A phenylalanine on one strand of translation initiation factor IF-3, from Clostridium, offers an aromatic surface beside a hydrophobic stretch of helix. The binder facing it is a 119-residue nanobody. All structures and binding outcomes here are computed, and none comes from an experiment.

Target: MKSKLITQKKFLVDGDKVKITVRFRGREIENSHVGRKILDHFVEKLGDVYIVEKPARQEGRNMIMILAPKRA

Starting nanobody: QVQLVESGGGLVQAGGSLRLSCGASGTISSINVTGWYRQASGKQRELVASIFRGGRTYYADSVKGRFTISRDNAKNTVYLQMNSLKPEDTAVYYCKAASFRVDDLSEYWGQGTQVTVSS

Predicted complex (target, then binder):
């Protein structure tokens, strides 16, 4: 239900790692399941080549996840 | 905004070698990872090898020690050196690049190149 409350997704590349941030708009910062579903979608798309280094965690108006290269 | 063109496929006898090339053009500075995938007839597409912008590599167990992925940044080309080829390596090989921009994830595929390994 609360998809209108997400203002942006942001990707920050640091070497081989990717930080994915979902920012909530308004008062829905406690609605973490919406942000988690969005981030789970990226895990599904990228899971061939990335692993989740830091699981999705809400920090204020942001939900943040870090992906790192899959290891040999 | 990224175009990938594969080349280097063909027919080769078992034990032989081929080198595949994946040339990239467009907004290539945003590419984070390039991978080679293969799809044999009637099978699911599988990851064979990948190389990250920082140089880290990954190989599927079925090709370790036989295949080497590498990148020439001056030519914007990723290579897959395939040695000691087996009939089981017969497939269409695709390159794929994942590109991250501030608010977007884009994935790009080449059209594929056929590799056929005869016994």
């Amino acid at each position: 239900m609360k998809s209108k409350l997400i203002t942006q997704k942001k990707f920050l590349v640091d070497g081989d790692k990717v930080k994915i941030t979902v920012r909530f708009r308004g008062r829905e910062i406690e609605n973490s399941h919406v942000g988690r579903k969005i981030l789970d979608h990226f895990v599904e798309k990228l899971g061939d080549v990335y692993i989740v280094e830091k699981p999705a965690r809400q920090e204020g108006r942001n939900m943040i996840m870090i992906l790192a290269p899959k290891r040999a | 905004q990224v175009q990938l063109v594969e080349s280097g496929g063909g027919l080769v006898q078992a034990g032989g070698s081929l080198r595949l090339s994946c040339g990239a053009s467009g907004t290539i500075s945003s590419i984070n990872v390039t991978g080679w995938y293969r799809q044999a007839s009637g099978k699911q597409r599988e990851l064979v090898a990948s190389i990250f912008r920082g140089g880290r590599t990954y190989y599927a167990d079925s090709v370790k020690g036989r295949f080497t992925i590498s990148r020439d940044n001056a030519k914007n080309t990723v290579y897959l050196q395939m040695n000691s080829l087996k009939p089981e390596d017969t497939a269409v090989y695709y390159c794929k690049a994942a590109s991250f921009r501030v608010d977007d994830l884009s994935e790009y595929w080449g059209q594929g190149t056929q590799v056929t390994v005869s016994s």

Numbering is sequential along each chain, with no antibody scheme. Substituted residues are the binder's, and the residues they touch are the target's. Each variant is built on the running best and compared with it.

## Variant 1

Binder V33 in CDR1 rests on target V49, and R56 in CDR2 on P69. After V33K and R56M, does the binder attach better?

Prediction: No, far less well. No reliable pose emerges. A charged lysine may suit hydrophobic V49 poorly, but either substitution could be responsible.

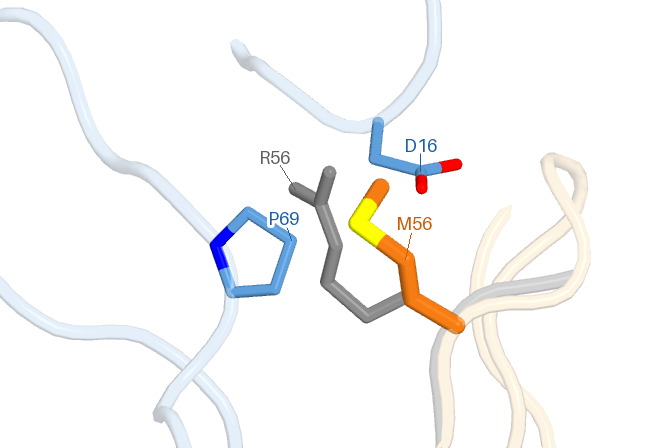
R56M laid onto the earlier pose near D16 and P69, with the old side chain gray, the new one orange and target residues blue. Only one of the repeated predictions is pictured each time, with dashes for its possible hydrogen bonds; the description keeps to bonds found in a majority of the models.

## Variant 2

Y58 in CDR2 lies along the target's tail, K70, R71 and A72. If the running best acquires Y58N, which way does binding move?

Prediction: Sharply downward, with no trustworthy pose. This particular design may depend on the ring's contact, though there is no structure to confirm that.

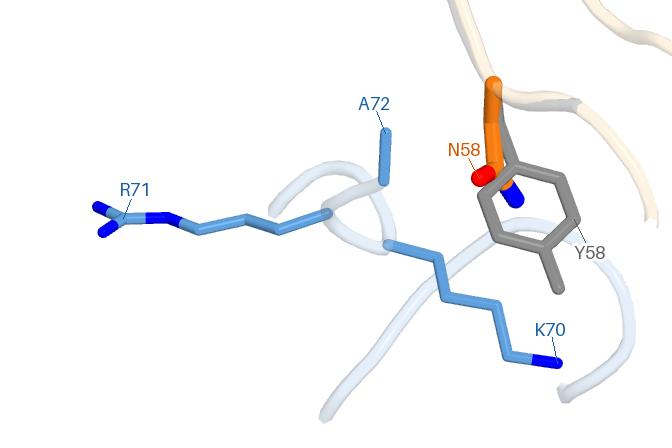
Y58N laid onto the earlier pose beside K70, R71 and A72.

## Variant 3

F100 in CDR3 nestles among target F11, V13, V18, L46 and Y50, while V33 touches V49. Do V33T and F100Y make a weaker binder?

Prediction: Yes, much weaker, and the placement is uncertain. Both put a hydroxyl against largely nonpolar surface, a plausible cost that cannot be assigned to either alone.

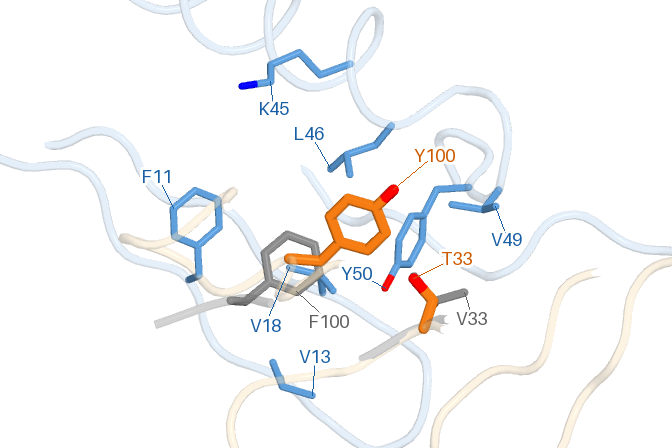
F100Y and V33T laid onto the earlier pose near F11, V13, V18, L46, V49 and Y50.

## Variant 4

G54 in CDR2 hydrogen-bonds through its backbone to target D16, and L105 in CDR3 meets helix residues F42, K45 and L46. What is the verdict on G54S with L105M?

Prediction: Favorable, with stronger binding. Serine keeps the backbone bond and adds another to D16, which also gains a salt bridge from binder R56. Flexible methionine retains the helix contacts and reaches F11. Either could help, and both enter the running best.

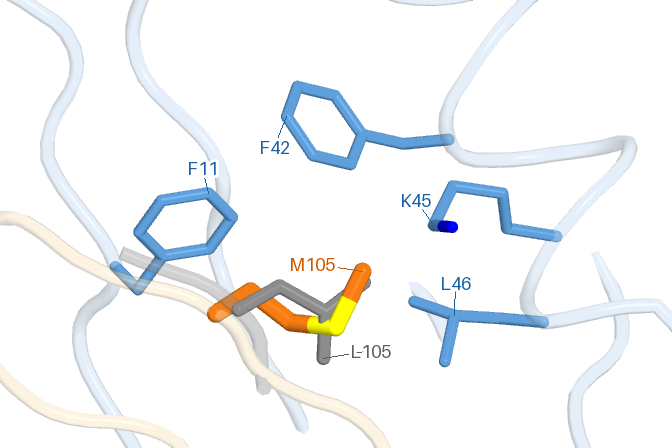
L105M with F11, F42, K45 and L46.

## Variant 5

F52 in CDR2 sits against target D16, V49, Y50 and P69. Is F52Y likely to gain or lose affinity?

Prediction: Likely to gain. Tyrosine preserves those contacts and hydrogen-bonds to the backbone of V49 and K70. Its hydroxyl apparently finds polar partners without disturbing the ring's fit. F52Y is carried forward.

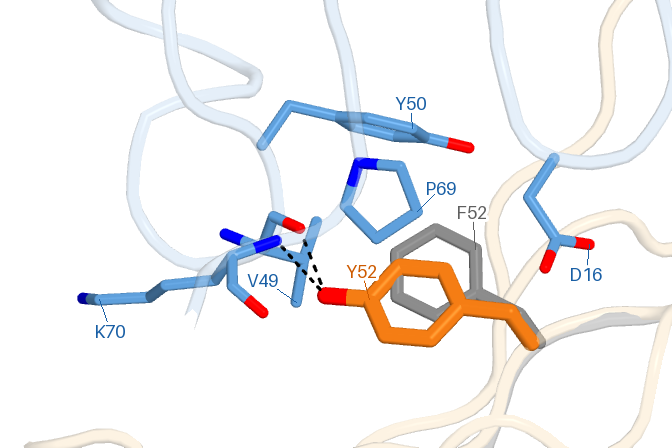
F52Y among D16, V49, Y50, P69 and K70.

## Variant 6

S54 hydrogen-bonds to target D16, while R101 in CDR3 only grazes F11. Could S54Y with R101Y weaken the interaction?

Prediction: Yes, it likely does. The binder adopts a different pose, with Y54 against D40, H41 and E44, and Y101 against R36, L39, D40, A56 and M63. Perhaps a bulky ring cannot fit beside D16, though the substitutions are not separated. Neither is kept.

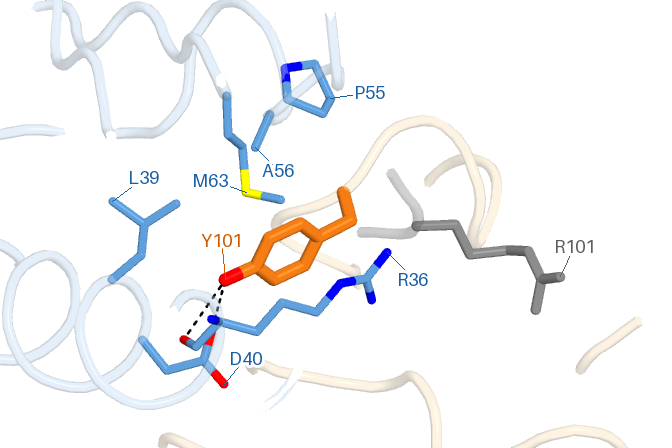
R101Y near R36, L39, D40, A56 and M63, with the old binder laid onto the new pose.

## Variant 7

T34 in CDR1 has no consistent target contact, and D104 in CDR3 brushes F11. After T34V and D104A, does the binder attach better?

Prediction: No, about as before. Valine makes no steady contact either, and alanine still skims F11, so both positions seem peripheral. The running best stands.

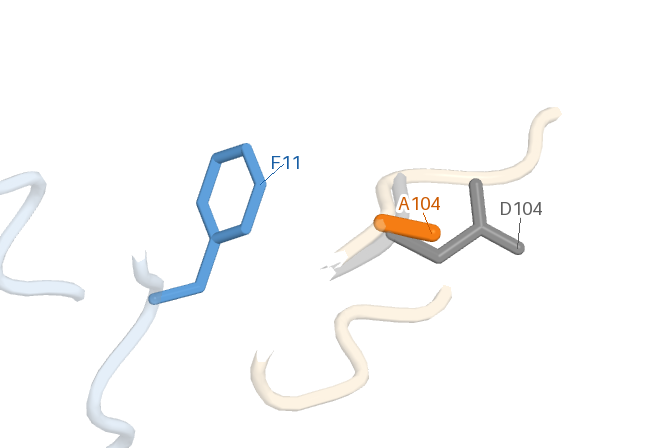
D104A near F11.

## Variant 8

F100 occupies the hydrophobic patch around target V18, and E107 in CDR3 forms a salt bridge with K45. With F100H and E107M, which way does binding move?

Prediction: Probably nowhere. Smaller, more polar histidine touches only F11 and V13, while M107 lies on K45 and L46. Binder M105 trades K45 for V18, D104 takes over the salt bridge, and R53 meets V13. These adjustments may offset the losses. The pair is not adopted.

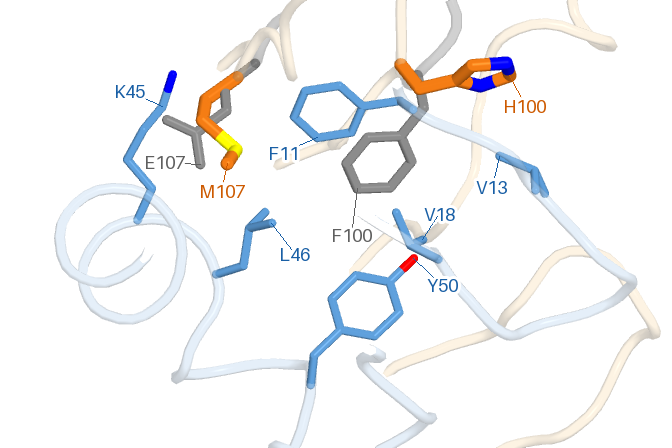
F100H and E107M with F11, V13, V18, K45, L46 and Y50.

## Variant 9

N32 in CDR1 touches target V13, and Y58 covers the tail. Do N32S and Y58E make a weaker binder?

Prediction: No, binding is essentially unchanged. Serine only skims V13 and Y50. Glutamate stays against K70 and R71 and hydrogen-bonds to the A72 backbone, perhaps standing in for the ring. Binder L47 gains contact with D48, while E107 loses its bridge to K45. Neither substitution is kept.

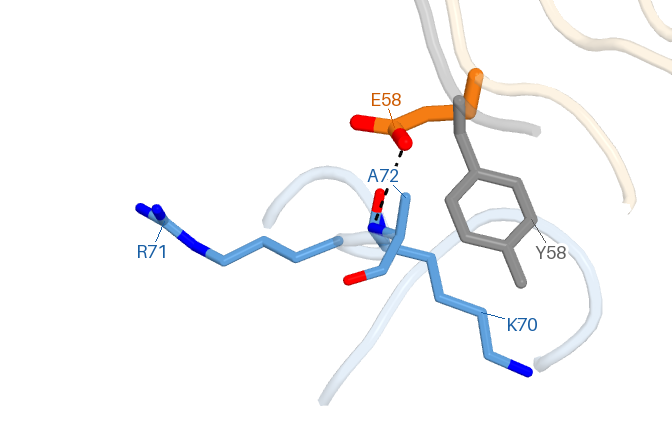
Y58E beside K70, R71 and A72.

## Variant 10

R101 makes only glancing contact with target F11. What is the verdict on R101T?

Prediction: Indifferent, with no real change. Threonine is just as marginal, suggesting that arginine's length and charge contribute little. The running best stays.

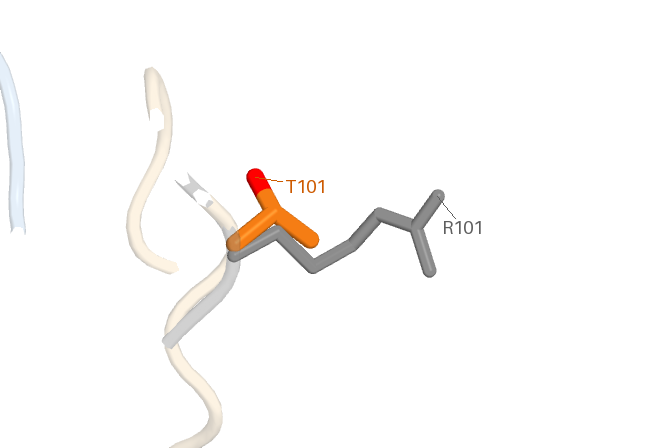
R101T, with no target residue close enough to draw.

## Variant 11

Y52 rests on target D16, V49, Y50 and P69 and bonds to the V49 and K70 backbone; D104 skims F11. Is Y52R with D104T likely to gain or lose affinity?

Prediction: Likely to lose. Arginine hydrogen-bonds to Y50 and the V49 backbone but gives up V49 packing and the K70 bond. Binder V33 loses Y50, and S54 loses its backbone bond to D16. Since T104 remains peripheral, the missing ring is the likelier cause. Both are dropped.

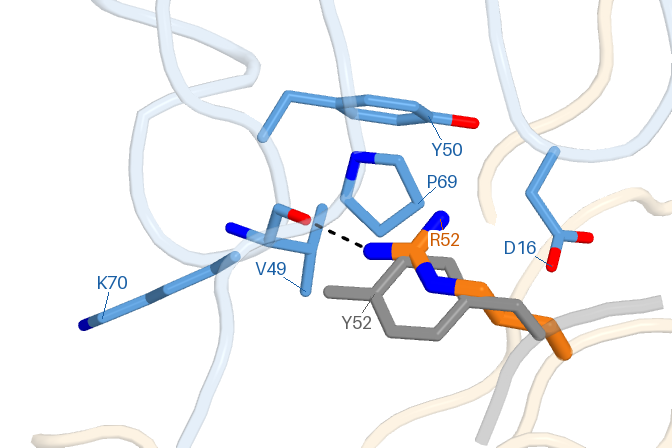
Y52R among D16, V49, Y50, P69 and K70.

## Variant 12

A98 in CDR3 has no steady contact, and R101 grazes target F11. Could A98I with R101T weaken the interaction?

Prediction: Unlikely; it should strengthen it. Isoleucine reaches L46, plausibly filling a gap beside the hydrophobic helix face, while T101 stays marginal. R101T alone changes little, so the gain points to A98I. Both join the running best.

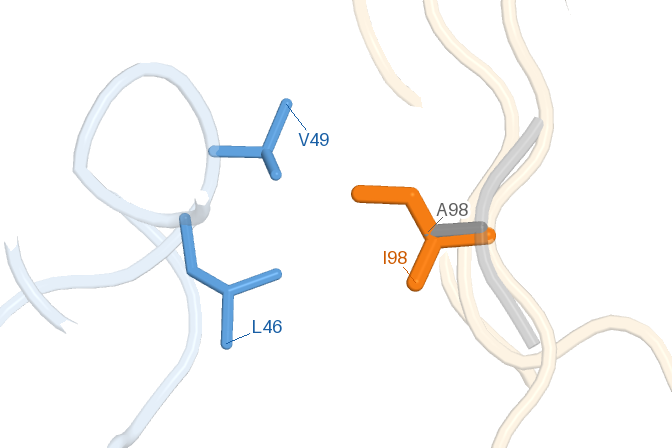
A98I near L46 and V49.

## Variant 13

Binder S50 in CDR2 brushes target V49. V102 in CDR3 touches K10 and pairs backbone to backbone with F11. After S50W and V102Y, does the binder attach better?

Prediction: No, less well. Tryptophan presses on V49, and tyrosine keeps valine's contacts while adding a hydrogen bond to K10. However, binder L47 loses V49, Y52 loses Y50, and K96 loses its salt bridge to D48. The added bulk may displace neighbors. Neither is kept.

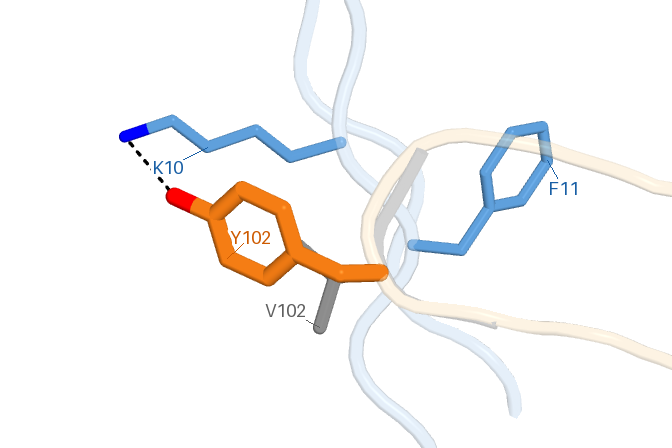
V102Y with K10 and F11.

## Variant 14

Y58 still lines the target's tail, and D104 skims F11. With Y58N and D104T, which way does binding move?

Prediction: It probably stays flat, so the running best remains. Asparagine bonds to the K70 backbone and touches A72, while T104 stays peripheral. Binder L47 shifts from V49 to D48, and the Y52 contact with Y50 and the K96 bridge lapse. Y58N is very costly in the starting design, so the improved interface may depend less on this ring.

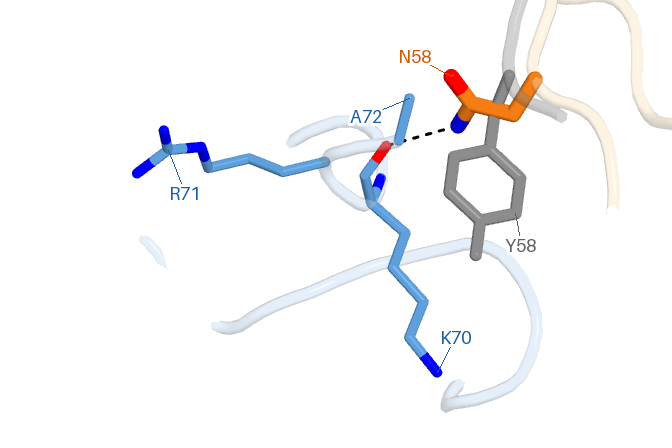
Y58N beside K70, R71 and A72.

## Variant 15

R53 in CDR2 touches target V13 and bonds through its backbone to D16. Does R53N make a weaker binder?

Prediction: No, binding holds about steady. Asparagine retains the D16 bond and exchanges the V13 contact for a hydrogen bond to the G15 backbone, apparently an even trade. It is not adopted.

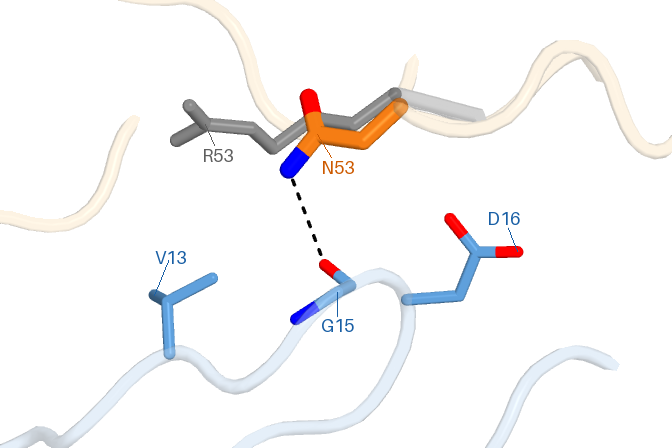
R53N near V13, G15 and D16.

## Variant 16

Y58 contacts target K70, R71 and A72, while D103 in CDR3 lightly touches K9 and F11. What is the verdict on Y58G with D103N?

Prediction: Indifferent. Glycine scarcely reaches A72, and N103 hydrogen-bonds to K10. Binder L47 gains D48, while Y52 loses Y50 and K96 its bridge. The tail contact seems dispensable here, although N103 may compensate. Neither is kept.

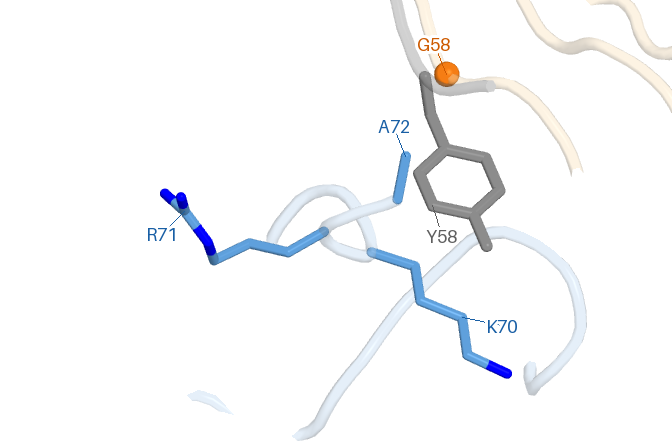
Y58G beside K70, R71 and A72.

## What the target wants

The overall best is variant 12, carrying F52Y, G54S, A98I, R101T and L105M. It is predicted to bind far better than the start, with a confidently modelled interface.

Final nanobody: QVQLVESGGGLVQAGGSLRLSCGASGTISSINVTGWYRQASGKQRELVASIYRSGRTYYADSVKGRFTISRDNAKNTVYLQMNSLKPEDTAVYYCKAISFTVDDMSEYWGQGTQVTVSS

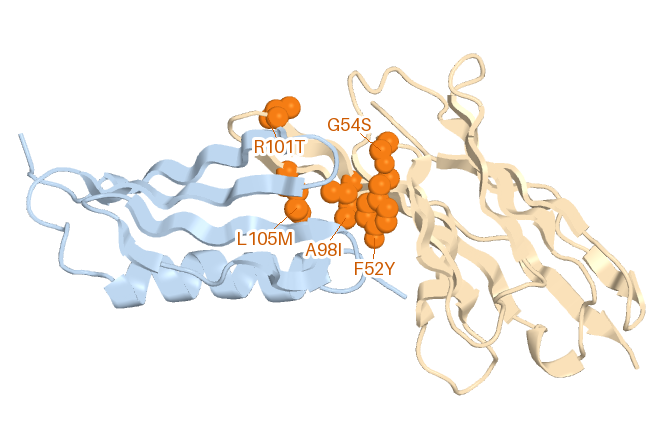
The final complex, with the target pale blue, the binder pale orange and side chains that differ from the start as orange spheres.

The predictions favor hydrophobic CDR3 side chains over the target's F11, V18, F42 and L46: binder I98, F100 and M105, with V102 pairing its backbone to F11. In CDR2, they favor tyrosine at 52, for both packing and backbone hydrogen bonds, and a small hydrogen-bonding residue at 54 beside target D16. Binder V33 covers V49, while K96 and E107 form salt bridges with D48 and K45.

Binder positions 53, 101 and 104 tolerate some change, as does 58 in the improved designs. The predictions caution against polar residues at 33, tyrosine at 100, arginine at 52, and large rings at 50 and 102 or at 54 and 101, though each of these warnings comes from paired substitutions.